Substitutions in a nanobody against a Ruegeria DNA repair methyltransferase

The starting design is a nanobody (VHH) modelled against loops and helices of methylated-DNA--[protein]-cysteine S-methyltransferase from Ruegeria. All structures and outcomes here are computed, and none is measured.

Target: MLSLGTDAFPDRPGLRLQGLDTPLGTMIAACDDQRLHLLEFSDRRALPRQLRRLFRAFDGDIGFGRFPLTDRVERQLADFLEGRTERFDLPLALHGTDFSREVWLALMTLPAGKTISYGDLARRVGRAQSVRAVARANGANQIAIIIPCHRVIAADGALTGYGGGLWRKRWLIEHEARWQSSEGGEV

Starting nanobody: EVQLLESGGGLVQPGGSLRLSCAASGFTFSSYAMSWVRQAPGKGPEWVSGIFGSGAYAYYARSVEGRFTISRDNSKNTLYLQMNSLRAEDTAVYYCAKINYRYIRGLGGYYDHRGQGTLVTVSS

Here is the predicted structure of the unmutated complex.
Amino acid sequence: MLSLGTDAFPDRPGLRLQGLDTPLGTMIAACDDQRLHLLEFSDRRALPRQLRRLFRAFDGDIGFGRFPLTDRVERQLADFLEGRTERFDLPLALHGTDFSREVWLALMTLPAGKTISYGDLARRVGRAQSVRAVARANGANQIAIIIPCHRVIAADGALTGYGGGLWRKRWLIEHEARWQSSEGGEV
Amino acid sequence: EVQLLESGGGLVQPGGSLRLSCAASGFTFSSYAMSWVRQAPGKGPEWVSGIFGSGAYAYYARSVEGRFTISRDNSKNTLYLQMNSLRAEDTAVYYCAKINYRYIRGLGGYYDHRGQGTLVTVSS
């Protein structure tokens, strides 16, 4: 939706958008000089809304480009998707309610190769009676893959939804199975 | 103003135990996840453990898993770290830290606010 002429972009935008090619399709990374604010599939229906939210948060100081952090995001994402590591070490900025952010923190406690139910996630955040709200927070994740919302499944094992499409959720879960035996070994 | 006051550090032999406490004030304690972070002499900060606001789930760095237990008493606004089977590499200043939900880095790096620290020395 941000259809700006080339002469409308700031010379040194505070938030910079970069396309990253992956086996799962093109992803959009949004970084400032200190933190990753968005990592999302380019074809996700929610992406325009996510970008508008960031546009407002940065008072329109958004353009295309990279920071050194963008290079780190790209390298770590490639390493993960090619199976060289199960870990990310990247500074993140989370946009949401305190409840959503607590759910996203809880997701980050899930190791690659492990899945849990929405009910289990609700119990971890002390909200066992709020499974639907937890599922909504899980789905509102703005930093795909790094915050592993794809690791949450239905109690019966069904892959019930994923903003990037169920084919990506299945791909990620199957990819991560290589690390199932390393649980309890590394943080 | 957020204030965090760590206590309970000291000198202990390898294999020994210590219990650290952190008295919190200036915020709604039960609404925030809390962490312990440590810094050994000449090294950068290392995240040790975290616990969610309700106390329902605790999580640990691999280096301390099975030996340390984080807990909280929301009625007393106090965070604890029970440290058992202490080793020389556990020697560090230990800091209580309030999670900054807005800014995170993996499971560690939550440095919204921290106290002055309490020194743990593990030495024979």
């Amino acid at each position: 939706m941000l259809s700006l002429g080339t002469d409308a972009f700031p010379d040194r935008p505070g938030l910079r958008l970069q396309g990253l090619d992956t086996p799962l399709g093109t992803m959009i990374a949004a970084c400032d000089d200190q933190r990753l604010h968005l990592l999302e599939f380019s074809d996700r229906r929610a992406l325009p809304r996510q970008l508008r939210r960031l546009f407002r948060a940065f008072d329109g100081d958004i353009g295309f480009g990279r920071f050194p952090l963008t290079d780190r995001v790209e390298r770590q994402l490639a390493d993960f998707l090619e199976g060289r590591t199960e870990r990310f070490d990247l500074p993140l900025a989370l946009h949401g309610t305190d409840f959503s952010r607590e759910v996203w923190l809880a997701l980050m406690t899930l190791p690659a190769g492990k899945t849990i139910s929405y009910g289990d996630l609700a119990r971890r955040v002390g909200r066992a009676q709020s499974v639907r709200a937890v599922a909504r927070a899980n789905g509102a994740n703005q930093i795909a893959i790094i915050i592993p919302c794809h690791r949450v499944i239905a109690a019966d094992g069904a892959l019930t939804g994923y903003g990037g499409g169920l084919w990506r959720k299945r791909w990620l879960i199957e990819h991560e199975a290589r690390w199932q035996s390393s649980e309890g070994g590394e943080v | 103003e957020v204030q965090l006051l760590e206590s309970g550090g000291g000198l202990v032999q390898p294999g020994g135990s210590l219990r650290l406490s952190c008295a919190a004030s200036g915020f709604t304690f039960s609404s925030y996840a809390m962490s312990w972070v440590r810094q050994a002499p000449g090294k950068g900060p290392e995240w040790v453990s975290g616990i969610f606001g309700s106390g329902a789930y605790a999580y640990y760095a691999r280096s301390v898993e099975g030996r340390f237990t984080i807990s909280r008493d929301n009625s007393k606004n106090t965070l604890y770290l029970q440290m058992n089977s202490l080793r020389a590499e556990d020697t560090a200043v230990y800091y209580c830290a309030k999670i900054n939900y807005r800014y995170i880095r993996g499971l560690g790096g939550y440095y919204d606010h921290r106290g002055q620290g309490t020194l743990v020395t593990v030495s024979s």

Numbering runs sequentially along each chain, and residues belong to the nanobody unless marked as the target's. CDR3 lies along the target loop from Asp89 to Leu94, held by backbone hydrogen bonds, while aromatic CDR2 residues rest on neighbouring helices. Each round modifies the template, meaning the best design so far.

1. What does R105L + L107G do? Arg105 forms a salt bridge with target Asp89 and contacts target Leu90 and Pro91, while Leu107 rests on target Met108 and Thr109. Result: The variant underperforms badly in silico, with no reliable pose. Losing the salt bridge, the leucine's packing or both may be responsible.

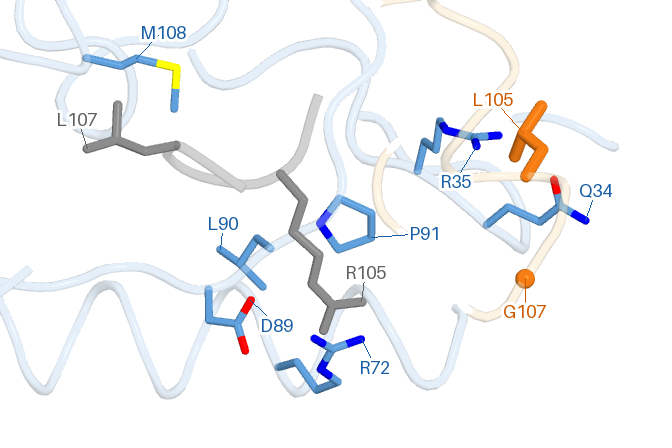
R105L + L107G overlaid on the template's pose near target Asp89 and Met108, with old side chains gray, new ones orange and target residues blue. Throughout, dashed lines are the polar contacts of just the one model drawn; the description keeps to bonds found in a majority of the models.

2. How does R102P fare, given that Arg102 lies against target Arg101 and shares a backbone hydrogen bond with target Leu94? Result: It is a far poorer predicted binder and cannot be placed with confidence. Proline lacks an amide hydrogen and restricts the backbone, which probably disrupts the pairing.

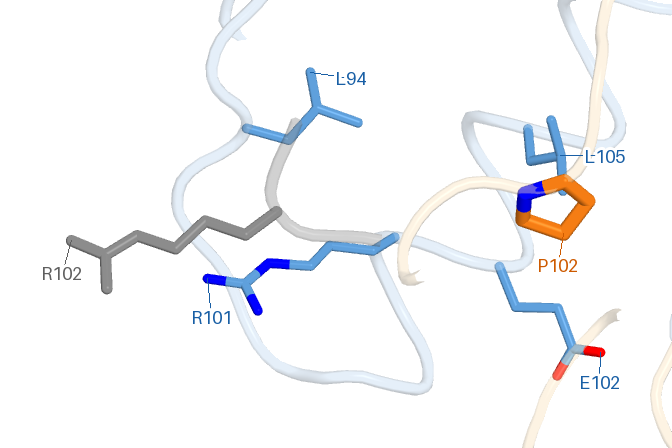
R102P overlaid on the template's pose beside target Leu94 and Arg101.

3. What follows from F52V + Y59L? Phe52 covers target Leu105, Ala106, Thr109, Arg124 and Val125, and Tyr59 also meets target Thr109. Result: The modelled interaction gets much weaker, leaving no dependable pose. Smaller side chains may cover these helices poorly, though neither substitution is tested alone.

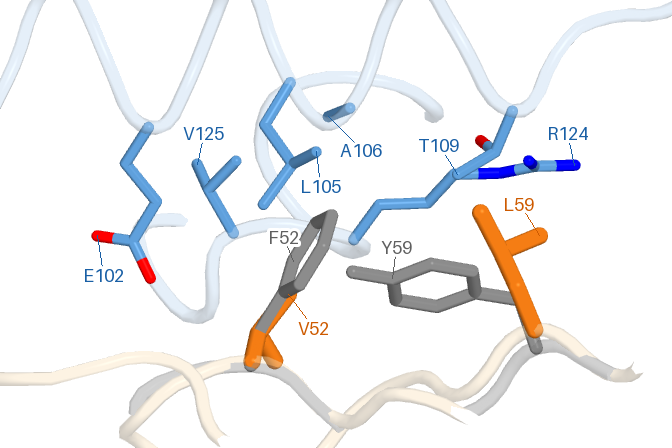
F52V + Y59L overlaid on the template's pose near target Leu105, Thr109 and Val125.

4. What about Y32N + R105Y, where Tyr32 grazes target Asp98 and Arg105 pairs with target Asp89? Result: Predicted binding is about level, and the template stays. Asn32 makes no steady contact. Tyr105 hydrogen-bonds to target Arg72 and lies against target Asp89, Leu90 and Pro91, perhaps making up for the salt bridge.

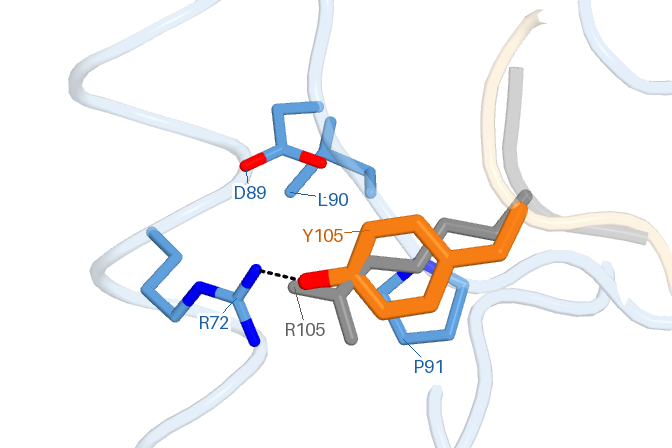
R105Y with target Arg72, Asp89, Leu90 and Pro91.

5. How does I104L + G106D compare? Ile104 pairs its backbone with target Leu92 and nestles among target Leu92, Leu94 and Met108. Gly106 only brushes target Leu90 and Met108. Result: The modelled interaction is essentially unchanged, and the pair is not kept. Leu104 retains the backbone bond but trades packing on target Leu92 for target Leu105. Asp106 hardly engages the target, which may explain why its charge is tolerated.

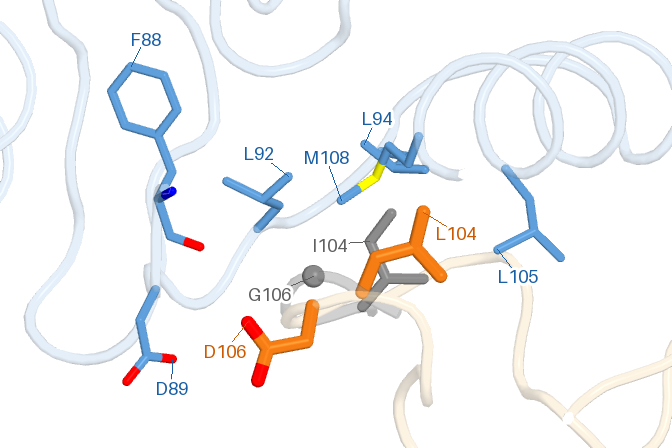
I104L + G106D with target Phe88, Leu92, Leu94, Leu105 and Met108.

6. What happens with Y57M + R102G? Tyr57 contacts target Thr109 and hydrogen-bonds to target Arg124, and Arg102 pairs its backbone with target Leu94. Result: The pair is predicted to impair binding severely, and no clear pose emerges. Methionine lacks the hydroxyl and glycine may loosen CDR3, so either could contribute.

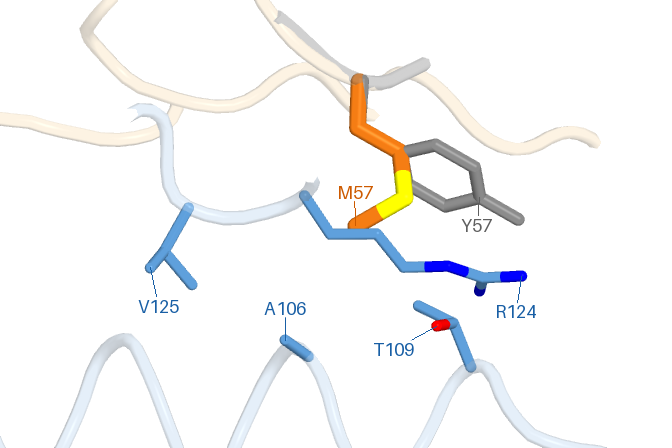
Y57M overlaid on the template's pose near target Thr109 and Arg124.

7. What is the effect of A33I in CDR1, where Ala33 just reaches target Leu105? Result: It outperforms the template in silico and replaces it. Ile33 packs against target Glu102, Tyr57 gains a hydrogen bond to target Thr109, and Tyr59 meets target Leu105. The larger side chain plausibly fills spare room beside the helix.

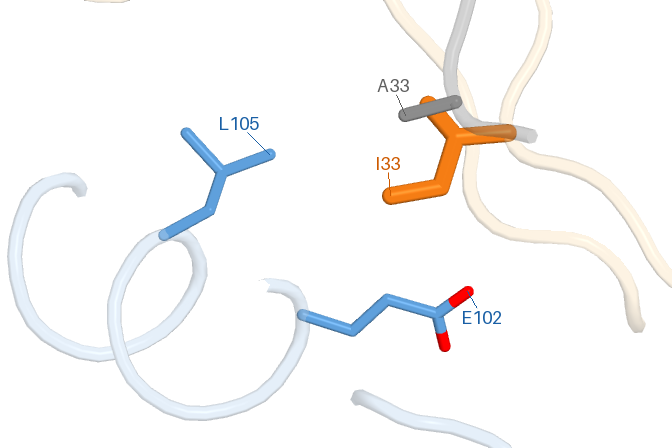
A33I with target Glu102 and Leu105.

8. What comes of R105D, which reverses the charge facing target Asp89? Result: The modelled interaction gets weaker. Asp105 forms a salt bridge with target Arg35 instead and leaves target Leu90 and Pro91, while some CDR2 contacts also disappear. A short acid probably suits this acidic and nonpolar stretch poorly.

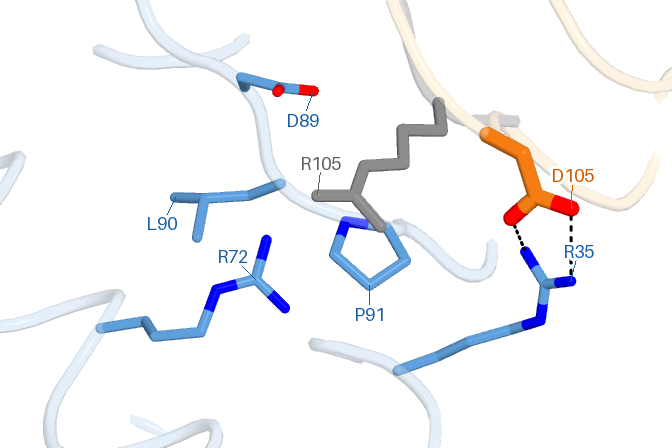
R105D with target Arg35, Asp89, Leu90 and Pro91.

9. How does G106E fare, with Gly106 merely skimming target Met108? Result: It is a much poorer predicted binder. Glu106 sits near target Asp89, and the contacts that Tyr57 and Tyr59 gained in round 7 vanish. Since aspartate is tolerated in round 5, glutamate's longer reach may be what brings the negative charges into conflict.

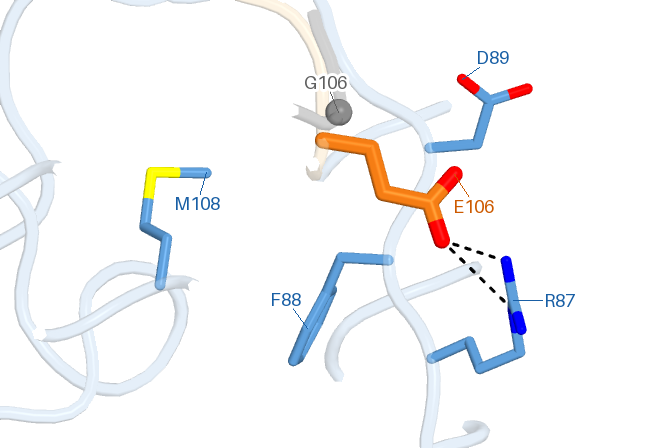
G106E with target Arg87, Phe88, Asp89 and Met108.

10. What does S54R + Y101L do? Ser54 in CDR2 grazes target Gly126, and Tyr101 in CDR3 leans on target Leu105. Result: The pair is predicted to improve binding and joins A33I in the template. Leu101 fits against target Arg101, Glu102 and Leu105, whereas Arg54 approaches the like charge of target Arg127. Closer packing along the helix is a possible reason, but neither substitution can be credited separately.

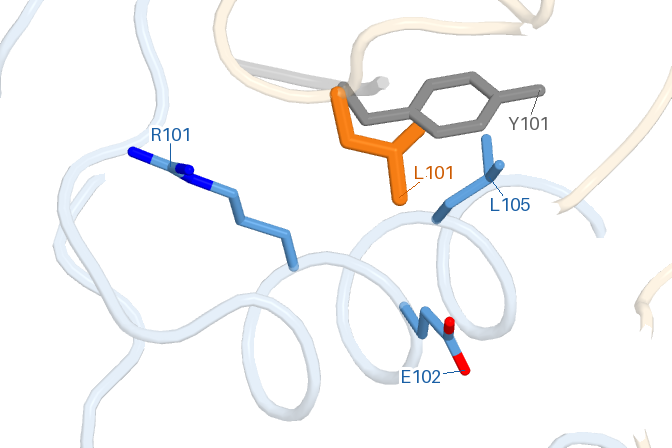
Y101L with target Arg101, Glu102 and Leu105.

11. What about R105L alone, replacing the arginine that meets target Asp89, Leu90 and Pro91? Result: It underperforms by a wide margin in silico, without a trustworthy pose. Leucine offers no salt bridge or side-chain hydrogen bond, suggesting that nonpolar bulk is not enough here.

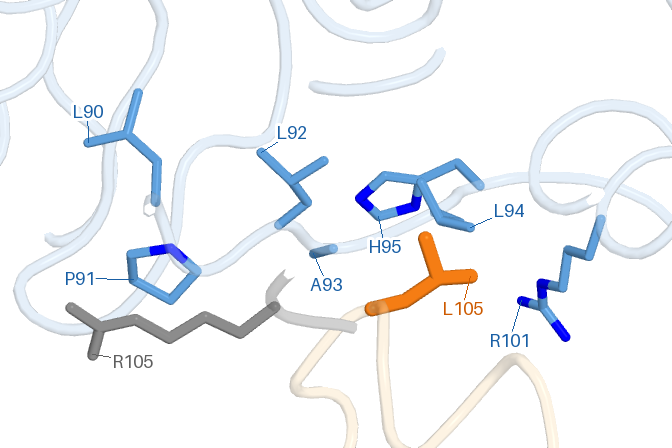
R105L overlaid on the template's pose near target Leu90, Pro91 and Leu92.

12. How does Y57Q compare, when Tyr57 lies across target Thr109 and Arg124 and hydrogen-bonds to the latter? Result: The variant is a poorer predicted binder. Gln57 keeps only a faint contact with target Arg124, probably because it lacks the ring's reach and flat surface.

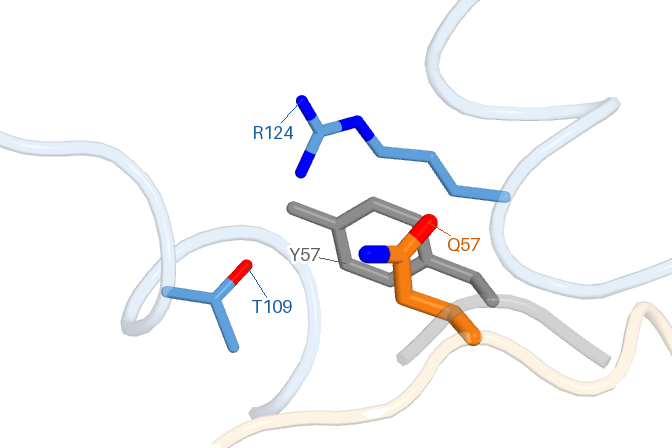
Y57Q with target Thr109 and Arg124.

13. What follows from Y59L + L101D? Tyr59 contacts target Leu105 and Thr109, and Leu101 contacts target Arg101, Glu102 and Leu105. Result: The modelled interaction gets far weaker, and the pose is uncertain. An acid beside target Glu102 may be unfavourable, though losing the Tyr59 ring could also matter.

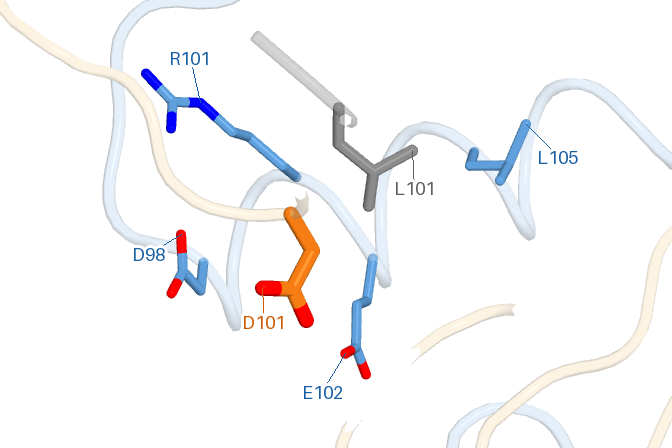
L101D overlaid on the template's pose near target Asp98, Arg101, Glu102 and Leu105.

14. What happens when I104V shortens the side chain resting on target Leu92 and Leu94? Result: It performs about equally in silico, so the template keeps isoleucine. Val104 preserves that packing and the backbone bond, and also touches target Met108. A smaller branched side chain apparently suffices.

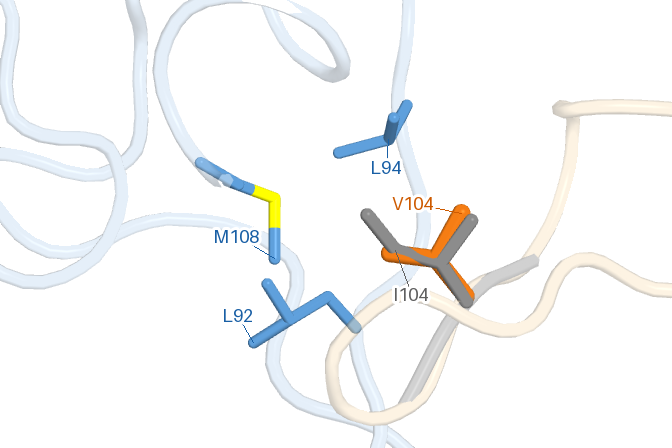
I104V with target Leu92, Leu94 and Met108.

15. How does I33Y + I104L fare? In this template Ile33 lightly touches target Glu102 and Leu105, and Ile104 sits on target Leu92 and Leu94. Result: The pair is predicted to impair binding greatly. Both new side chains contact target Leu105, and Leu104 keeps its backbone bond to target Leu92 but loses the packing there. The contacts do not explain so large a drop, although round 5 makes the bulky tyrosine the likelier cause.

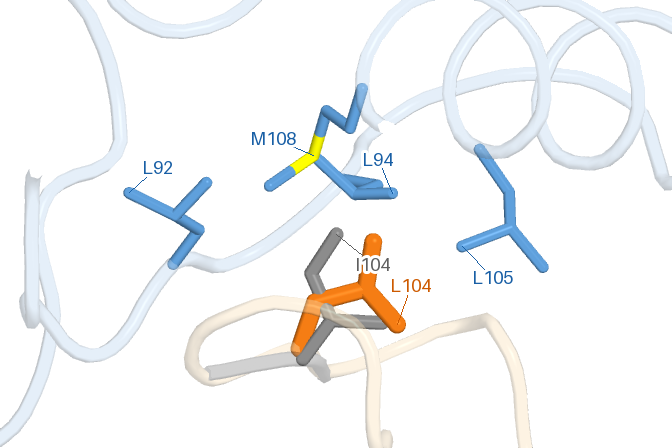
I104L with target Leu92, Leu94, Leu105 and Met108.

16. What comes of Y103L + I104L, where Tyr103 rests on target Arg35 and Ala93, and Ile104 on target Leu92 and Leu94? Result: This is a far poorer predicted binder with no settled pose. Losing the aromatic ring may be the cause, but I104L is never tested alone on this template.

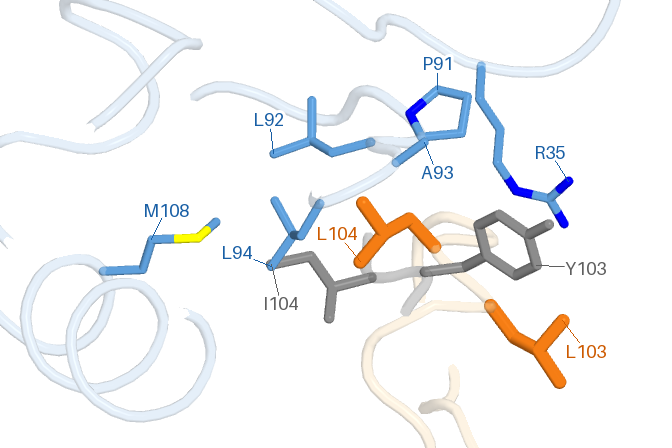
Y103L + I104L overlaid on the template's pose near target Arg35, Leu92, Ala93 and Leu94.

17. What does R105F do in place of the arginine that pairs with target Asp89 and lies on target Leu90 and Pro91? Result: The modelled interaction gets much weaker, and no placement is convincing. Phenylalanine lacks the hydroxyl of the tyrosine in round 4, which suggests a need for a polar tip, although the surrounding sequences differ.

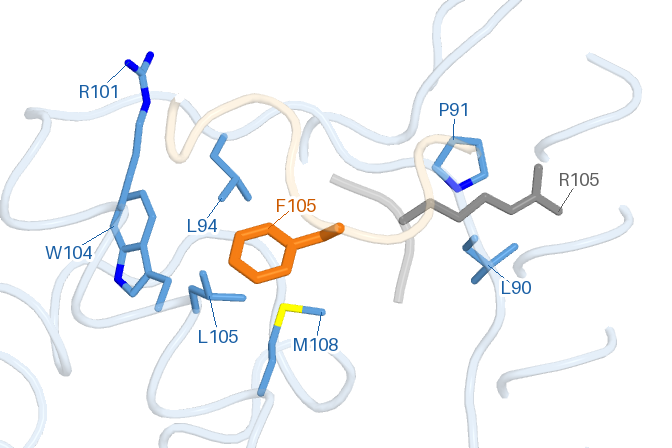
R105F overlaid on the template's pose near target Leu90, Pro91 and Leu94.

The best design overall is the round 10 template, A33I + S54R + Y101L. It is a far better predicted binder than the start, with a confidently modelled interface.

Final nanobody: EVQLLESGGGLVQPGGSLRLSCAASGFTFSSYIMSWVRQAPGKGPEWVSGIFGRGAYAYYARSVEGRFTISRDNSKNTLYLQMNSLRAEDTAVYYCAKINLRYIRGLGGYYDHRGQGTLVTVSS

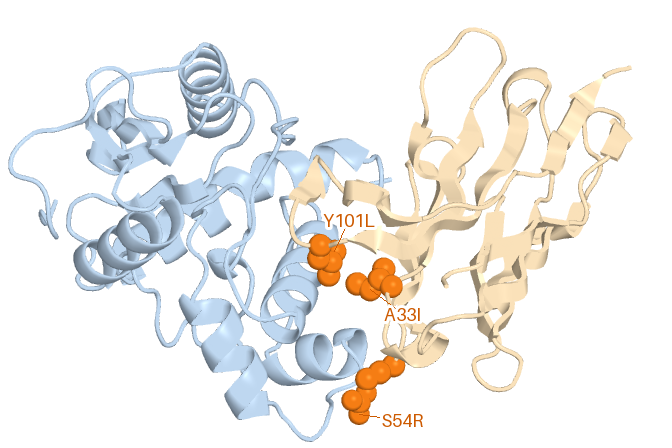
The whole final complex, with the target pale blue, the nanobody pale orange and the side chains of A33I + S54R + Y101L as orange spheres.

What does this target want from a binder? The predictions favour a CDR3 whose backbone at positions 102 and 104 pairs with target Leu94 and Leu92, with Tyr103 between them and isoleucine or valine at 104. Position 105 does best with a long, polar-tipped side chain that covers target Leu90 and Pro91, such as arginine reaching target Asp89 or possibly tyrosine. Against the helices, they favour isoleucine at 33 and tyrosine at 57. Phe52, Tyr59, Leu101 and Leu107 also carry the interface, though their support, like that for Tyr103, comes from paired substitutions.

The predictions disfavour proline at 102, an acidic or purely nonpolar residue at 105, glutamate at 106 and glutamine at 57. With less certainty, they also argue against tyrosine at 33, an acid at 101 and replacing the aromatic rings at 52, 59 and 103 with smaller side chains.